# Fitting a minibinder to a DUF86 domain-containing protein

The surface this binder covers lies on a DUF86 domain-containing protein from Bacillota. Helices from near the two ends of the target's chain present a mix of nonpolar and charged side chains, and a trailing loop extends the site.

Target sequence: MVNKDVLRKKVQYIEANLEKLAYLKQLSSQEFIEDFRNIETAKHLLQVSIEAMLDISNHIIARNRWGTPDKSADSIRLLREKGYFSEAEEELFTKMIKFRNRVVDLYHDINEKEVYKILQENLQDFSRFLKSIAKNNFSNPQK

The binder is a helical minibinder of 63 residues.

Starting sequence: GIRALRREAERRLRTGADLLLIAAVDYFNADHVYRQARRRGDREEARRAAELMRFLYRVLEAQ

Folding the sequences together gives this model.
């Protein structure tokens, strides 16, 4: 059975990170680039938030005994197959995982323009993920 | 308690920029209150938490 307390703590962690990322989103491109700490903070918060998404996904898969995915993107595909995500959502979440892998493996190759674009365009993708998790794991409590 | 959580969830939904995030997070928080109330045998708090969860679920569906 899915441990809902583990999920809740990871969801709260993602929310806290998104609040900080939203602050960075409000900066102009010039303000963002002028301080290296903005770029480093954004990369870190994006990385650990995506890792929390993967932790949630793998927890759900493991507790339902739906398999043992070998790669992080396999976890997203498996949840799509189980009805958690549309194909379009799978594509979005897979792109996030690829970004996280680049941050981990190729940290210095991630430039400030790409990070700033992600802040402007993609923070709501975390919210889409959390919606799908809430709707599928917590089910309407009509009973 | 659950009444405070409900007031805060409604406030955040009126004023917040990301309604999807707010509704999803507070759904998890309401579920936590629900489960704790059930463990304590607090039927009224459990009922109120379940009502909040249903409300938030409808907000999630609307987004």
């Amino acid at each position: 059975m899915v441990n809902k307390d583990v999920l809740r703590k990871k969801v709260q962690y993602i929310e806290a990170n998104l609040e900080k990322l939203a602050y960075l989103k409000q900066l102009s491109s010039q303000e963002f680039i002028e301080d290296f700490r903005n770029i480093e903070t954004a990369k870190h918060l994006l990385q650990v938030s995506i890792e929390a998404m993967l932790d949630i996904s793998n927890h759900i898969i493991a507790r339902n005994r739906w398999g043992t995915p070998d790669k992080s993107a396999d976890s997203i595909r498996l949840l799509r197959e189980k009805g958690y995500f549309s194909e379009a959502e799978e594509e979005l979440f897979t792109k996030m995982i690829k970004f996280r892998n680049r941050v981990v493996d190729l940290y210095h190759d991630i430039n400030e323009k790409e990070v700033y674009k992600i802040l402007q365009e993609n923070l709501q993708d975390f919210s889409r993920f959390l919606k799908s998790i809430a709707k599928n794991n917590f089910s309407n409590p009509q009973k | 308690g659950i009444r405070a959580l409900r007031r805060e969830a409604e406030r955040r939904l009126r004023t917040g920029a990301d309604l999807l995030l707010i509704a999803a997070v507070d759904y998890f928080n309401a579920d936590h209150v629900y489960r704790q109330a059930r463990r304590r045998g607090d039927r009224e708090e459990a009922r109120r938490a379940a009502e909040l969860m249903r409300f938030l679920y409808r907000v999630l569906e609307a987004q």

The structures and every effect on binding described here come from computer prediction, not measurement. Each round mutates the running best, which is at first the starting binder.

## The central helix and its surroundings

Round 1. What happens on changing binder arginine 12 to leucine, aspartate 31 to leucine and leucine 60 to valine?

Prediction: The combination is severely damaging and is dropped. Beforehand, Arg12 forms a salt bridge with target Glu15, Asp31 rests against target Phe138, and Leu60 meets target Lys131 and Lys135. The mutant cannot be placed reliably on the target, and no one mutation can be blamed.

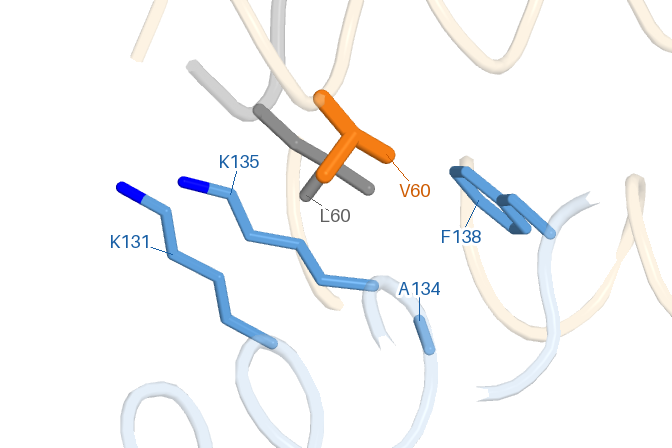
Leucine 60 to valine near target Lys131 and Lys135, with the old side chain gray, the new one orange and target residues blue. Dashes in these pictures mark polar contacts in a single prediction; the description keeps to bonds found in a majority of the models.

Round 2. How does the binder respond to alanine 17 to proline, aspartate 26 to tyrosine and histidine 32 to tyrosine?

Prediction: This set is advantageous, and all three mutations enter the running best. Tyr32 lies against target Arg8, as histidine does, while positions 17 and 26 make no lasting target contact before or after. Proline may stiffen its loop, but the contacts do not explain the gain.

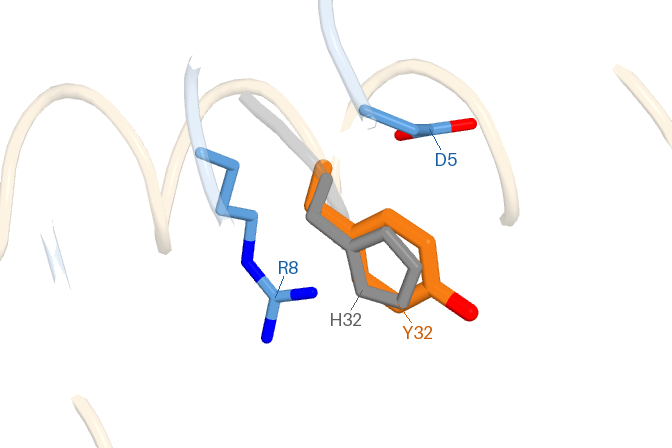
Histidine 32 to tyrosine beside target Asp5 and Arg8.

Round 3. What follows from valine 25 to tyrosine, asparagine 29 to glutamate and tyrosine 32 to glutamate?

Prediction: Together they are highly damaging. In the running best, Val25 touches target Glu15, Asn29 grazes target Arg8 and Gln12, and Tyr32 covers that same arginine. The mutant has no dependable modelled placement, so crowding by Tyr25 is only a guess.

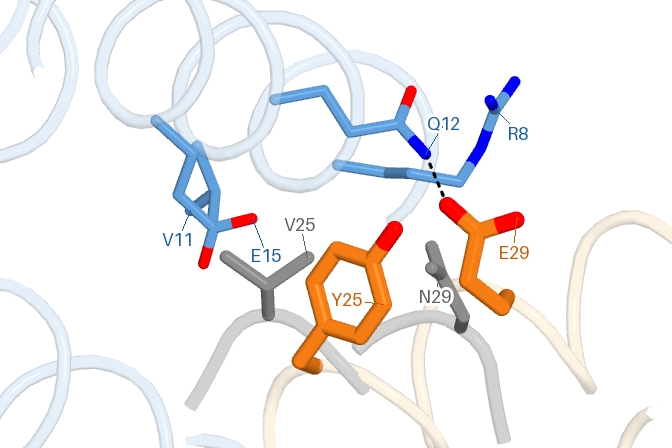
Valine 25 to tyrosine and asparagine 29 to glutamate, with target Arg8, Val11, Gln12 and Glu15.

Round 4. What about aspartate 18 to tyrosine, valine 25 to alanine and tyrosine 57 to alanine?

Prediction: The effect is strongly damaging. Position 18 trades a hydrogen bond to target Ser127 for contact with target Leu123 and Gln124. Ala25 still reaches target Glu15, but position 57 lets go of target Lys135. Either loss could contribute.

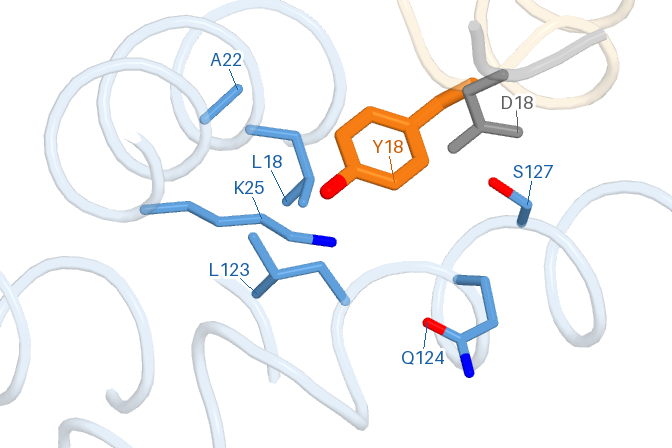
Aspartate 18 to tyrosine near target Leu123, Gln124 and Ser127.

Round 5. Does changing alanine 24 to valine matter?

Prediction: It is advantageous, and Val24 joins the running best. Alanine touches target Leu130, whereas valine also reaches target Ala134. A slightly larger nonpolar side chain probably fills this patch better, although some contacts elsewhere lapse, including that of binder Tyr57 with target Lys135.

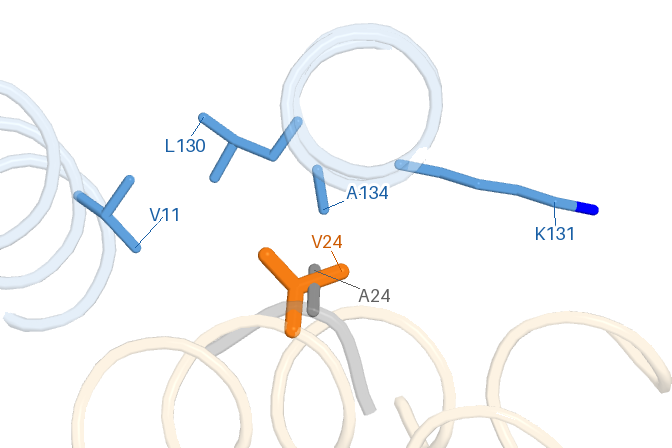
Alanine 24 to valine among target Val11, Leu130, Lys131 and Ala134.

Round 6. How do leucine 21 to glycine, alanine 50 to glycine and glutamate 61 to arginine fare?

Prediction: They are damaging as a group. Leu21 sits against target Glu15 and Leu18, while glycine only skims the surface, and binder Arg12 loses its salt bridge to target Glu15. Positions 50 and 61 make glancing contact at most. The glycines may also loosen their helices.

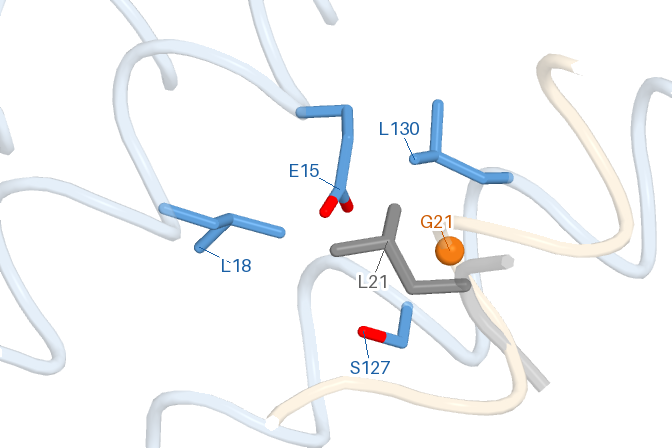
Leucine 21 to glycine facing target Glu15, Leu18, Ser127 and Leu130.

## Along the target's last helix and trailing loop

Round 7. What comes of aspartate 18 to leucine, tyrosine 27 to leucine and tyrosine 57 to histidine?

Prediction: This trio is severely damaging. Leu27 stays against target Phe138, and His57 meets target Phe138 and Asn140. Binder Leu18 touches target Leu18 but cannot make aspartate's hydrogen bond to target Ser127. That loss echoes round 4, though neither round isolates it.

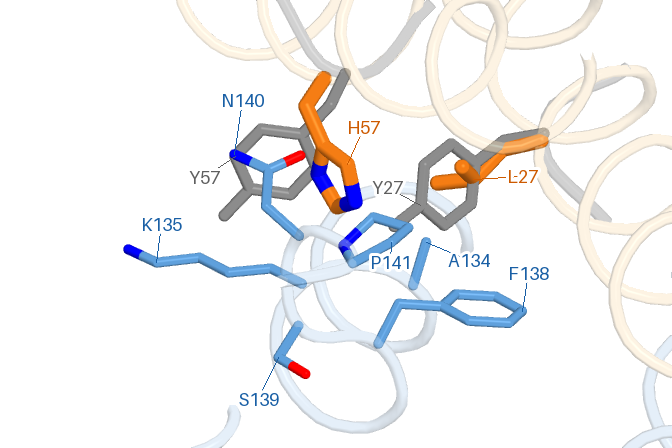
Tyrosine 57 to histidine and tyrosine 27 to leucine around target Lys135, Phe138 and Asn140.

Round 8. What is the effect of phenylalanine 28 to tyrosine?

Prediction: The added hydroxyl is damaging. The ring keeps its contacts with target Leu7, Arg8, Val11 and Phe138 but loses Ala134. This largely nonpolar pocket probably offers little compensation for burying a polar group.

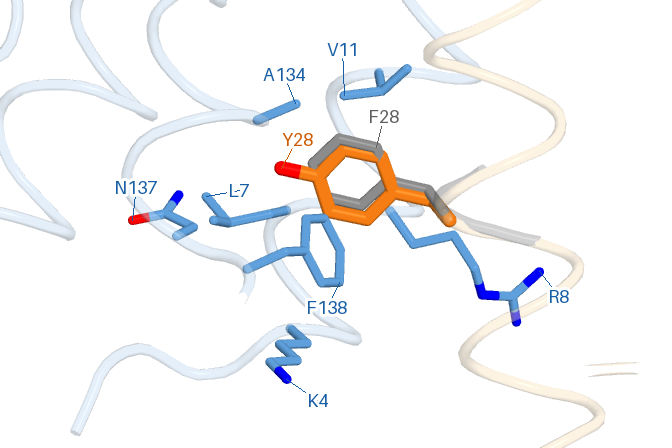
Phenylalanine 28 to tyrosine among target Leu7, Arg8, Val11, Ala134 and Phe138.

Round 9. And leucine 20 to phenylalanine?

Prediction: On its own, this mutation is strongly damaging. Leucine contacts target Ser127 and Lys131, while phenylalanine retains only the lysine. Both side chains are hydrophobic, so the likely issue is shape, with a flat ring fitting less well than a branched chain.

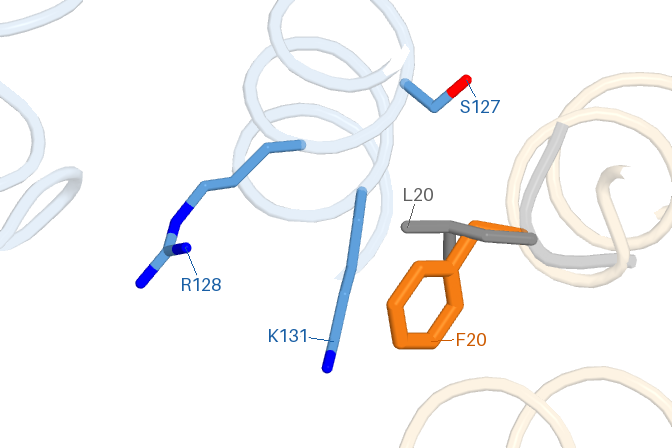
Leucine 20 to phenylalanine beside target Ser127, Arg128 and Lys131.

Round 10. What if phenylalanine 28 to tyrosine comes with arginine 54 to lysine and leucine 60 to alanine?

Prediction: The result is highly damaging. Tyr28 keeps all of phenylalanine's neighbors this time, but position 54 loses target Gln142. Ala60 makes a backbone hydrogen bond to target Lys131, yet lacks leucine's packing against that residue and target Lys135. These losses may add to the hydroxyl's cost.

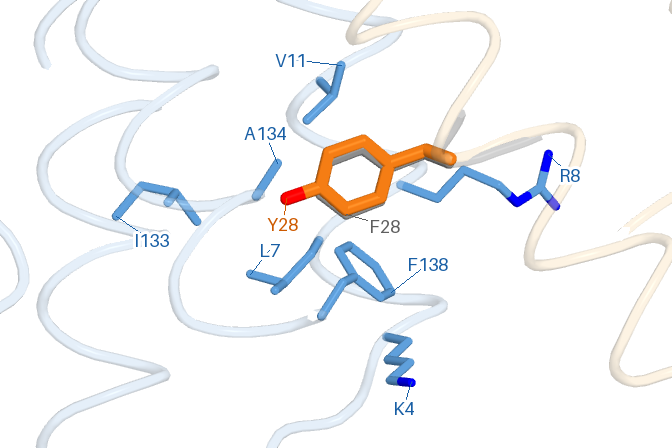
Phenylalanine 28 to tyrosine with target Leu7, Val11, Ile133, Ala134 and Phe138.

Round 11. What does tyrosine 27 to proline do?

Prediction: It is severely damaging. Tyr27 leans on target Phe138, and with proline no trustworthy arrangement of the complex emerges. Proline removes the aromatic ring and lacks the backbone hydrogen-bond donor a helix uses, so it may distort the central helix too.

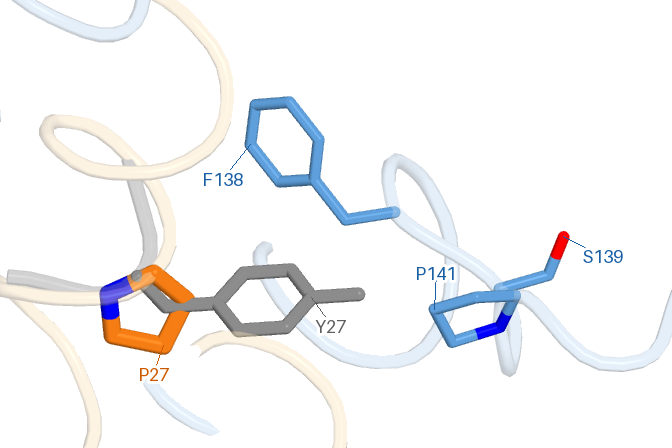
Tyrosine 27 to proline near target Phe138, Ser139 and Pro141.

## Between the rim and the center

Round 12. How does glycine 16 to serine play out?

Prediction: Serine is advantageous and is carried into the running best. Neither version of this loop residue holds a target contact. Elsewhere, binder Tyr57 regains target Lys135, and the backbone of binder Leu60 again bonds to target Lys131. Serine may restrain the loop, but no direct contact explains the benefit.

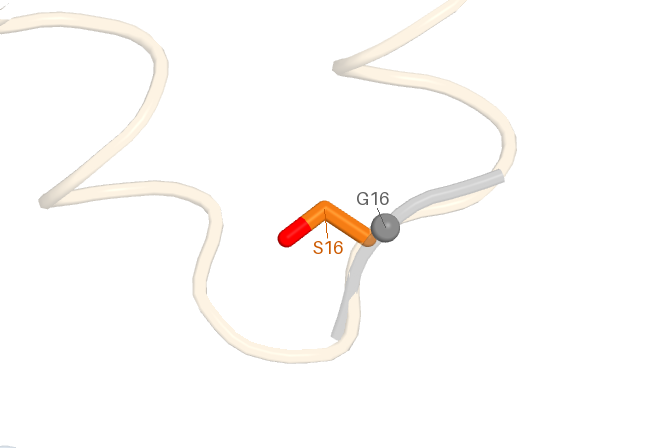
Glycine 16 to serine, with no target residue close enough to draw.

Round 13. What results from tyrosine 57 to glutamate?

Prediction: The mutation is tolerated, leaving the running best unchanged. Position 57, on the binder's third helix, shifts from target Lys135 to Phe138. Binder Val24 gains contacts while Asp31, Arg54 and Leu60 lose some, and these changes may balance.

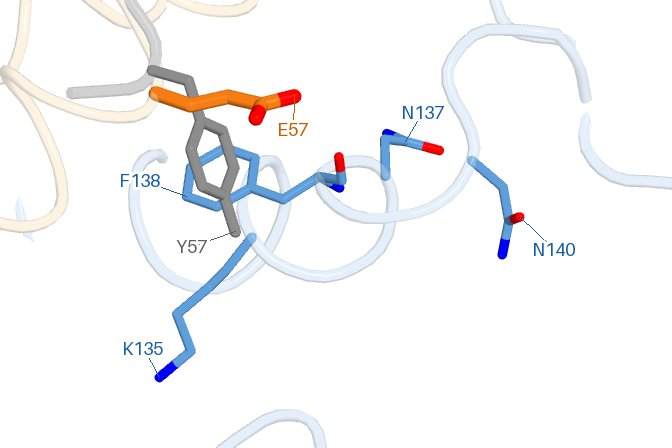
Tyrosine 57 to glutamate near target Lys135 and Phe138.

Round 14. How do valine 25 to methionine, phenylalanine 28 to methionine and tyrosine 32 to isoleucine combine?

Prediction: They are strongly damaging together. Met25 keeps target Glu15 and Ile32 touches target Asp5 and Arg8, but Met28 falls short of target Leu7 and Arg8. Binder Asn29 also loses a hydrogen bond to target Gln12. An underfilled pocket is one plausible cause.

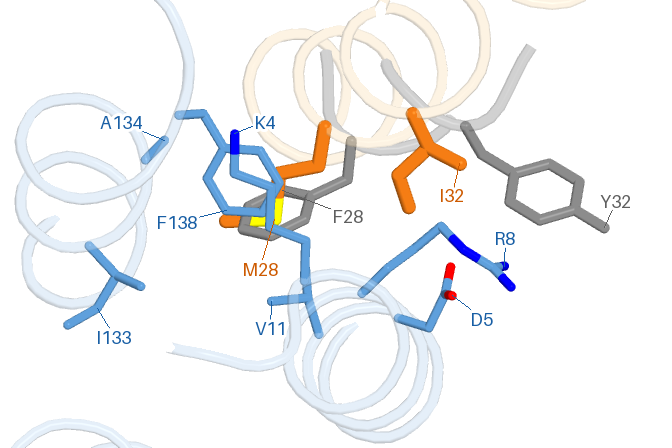
Phenylalanine 28 to methionine and tyrosine 32 to isoleucine, with target Asp5, Arg8, Val11 and Phe138.

Round 15. Does aspartate 31 to glutamate make a difference?

Prediction: Glutamate is tolerated but not adopted. Either acid forms a salt bridge with target Lys4 and rests on target Phe138, which suggests there is room for the extra length.

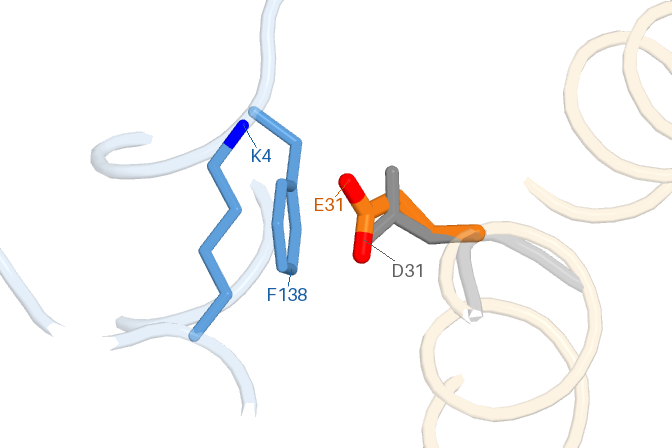
Aspartate 31 to glutamate beside target Lys4 and Phe138.

Round 16. What happens with leucine 60 to isoleucine?

Prediction: The swap is tolerated, and the running best keeps leucine. Both isomers touch target Lys135, and packing against target Lys131 replaces the backbone hydrogen bond to it. Similar nonpolar bulk seems to serve equally well beside the lysines' hydrocarbon stems.

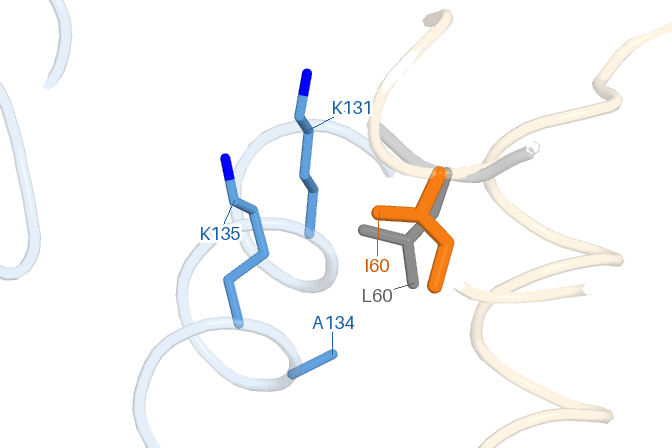
Leucine 60 to isoleucine near target Lys131, Ala134 and Lys135.

## The whole interface

The overall best is the design from round 12, predicted to bind far better than the start. It carries Ser16, Pro17, Val24, Tyr26 and Tyr32.

Final sequence: GIRALRREAERRLRTSPDLLLIAVVYYFNADYVYRQARRRGDREEARRAAELMRFLYRVLEAQ

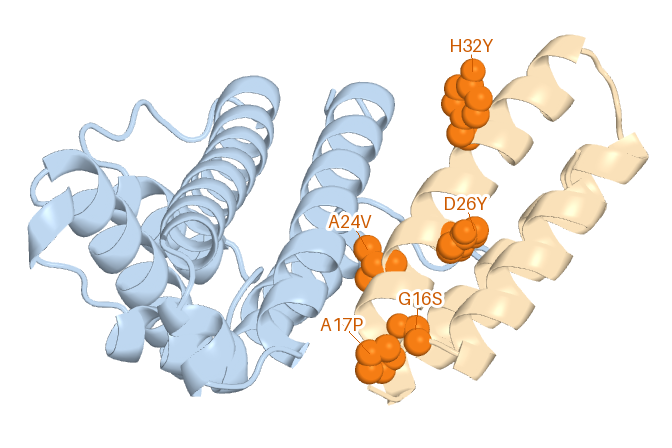
The final complex, with the target pale blue, the binder pale orange and side chains that differ from the start as orange spheres.

The predictions favor a closely fitted nonpolar face on the binder's central helix. Single mutations support leucine over phenylalanine at 20, valine over alanine at 24, and phenylalanine over tyrosine at 28, in the pocket lined by target Leu7, Val11, Ala134 and Phe138. Grouped mutations suggest, less firmly, keeping binder Leu21, Val25 and Tyr32, along with Asp18 for target Ser127 and Arg12 for target Glu15.

At the binder's rim, the predictions prefer serine to glycine at 16 and accept either acid at 31, tyrosine or glutamate at 57, and leucine or isoleucine at 60. The clearest things they advise avoiding are a bulky ring at 20, proline at 27 and a hydroxyl on the ring at 28.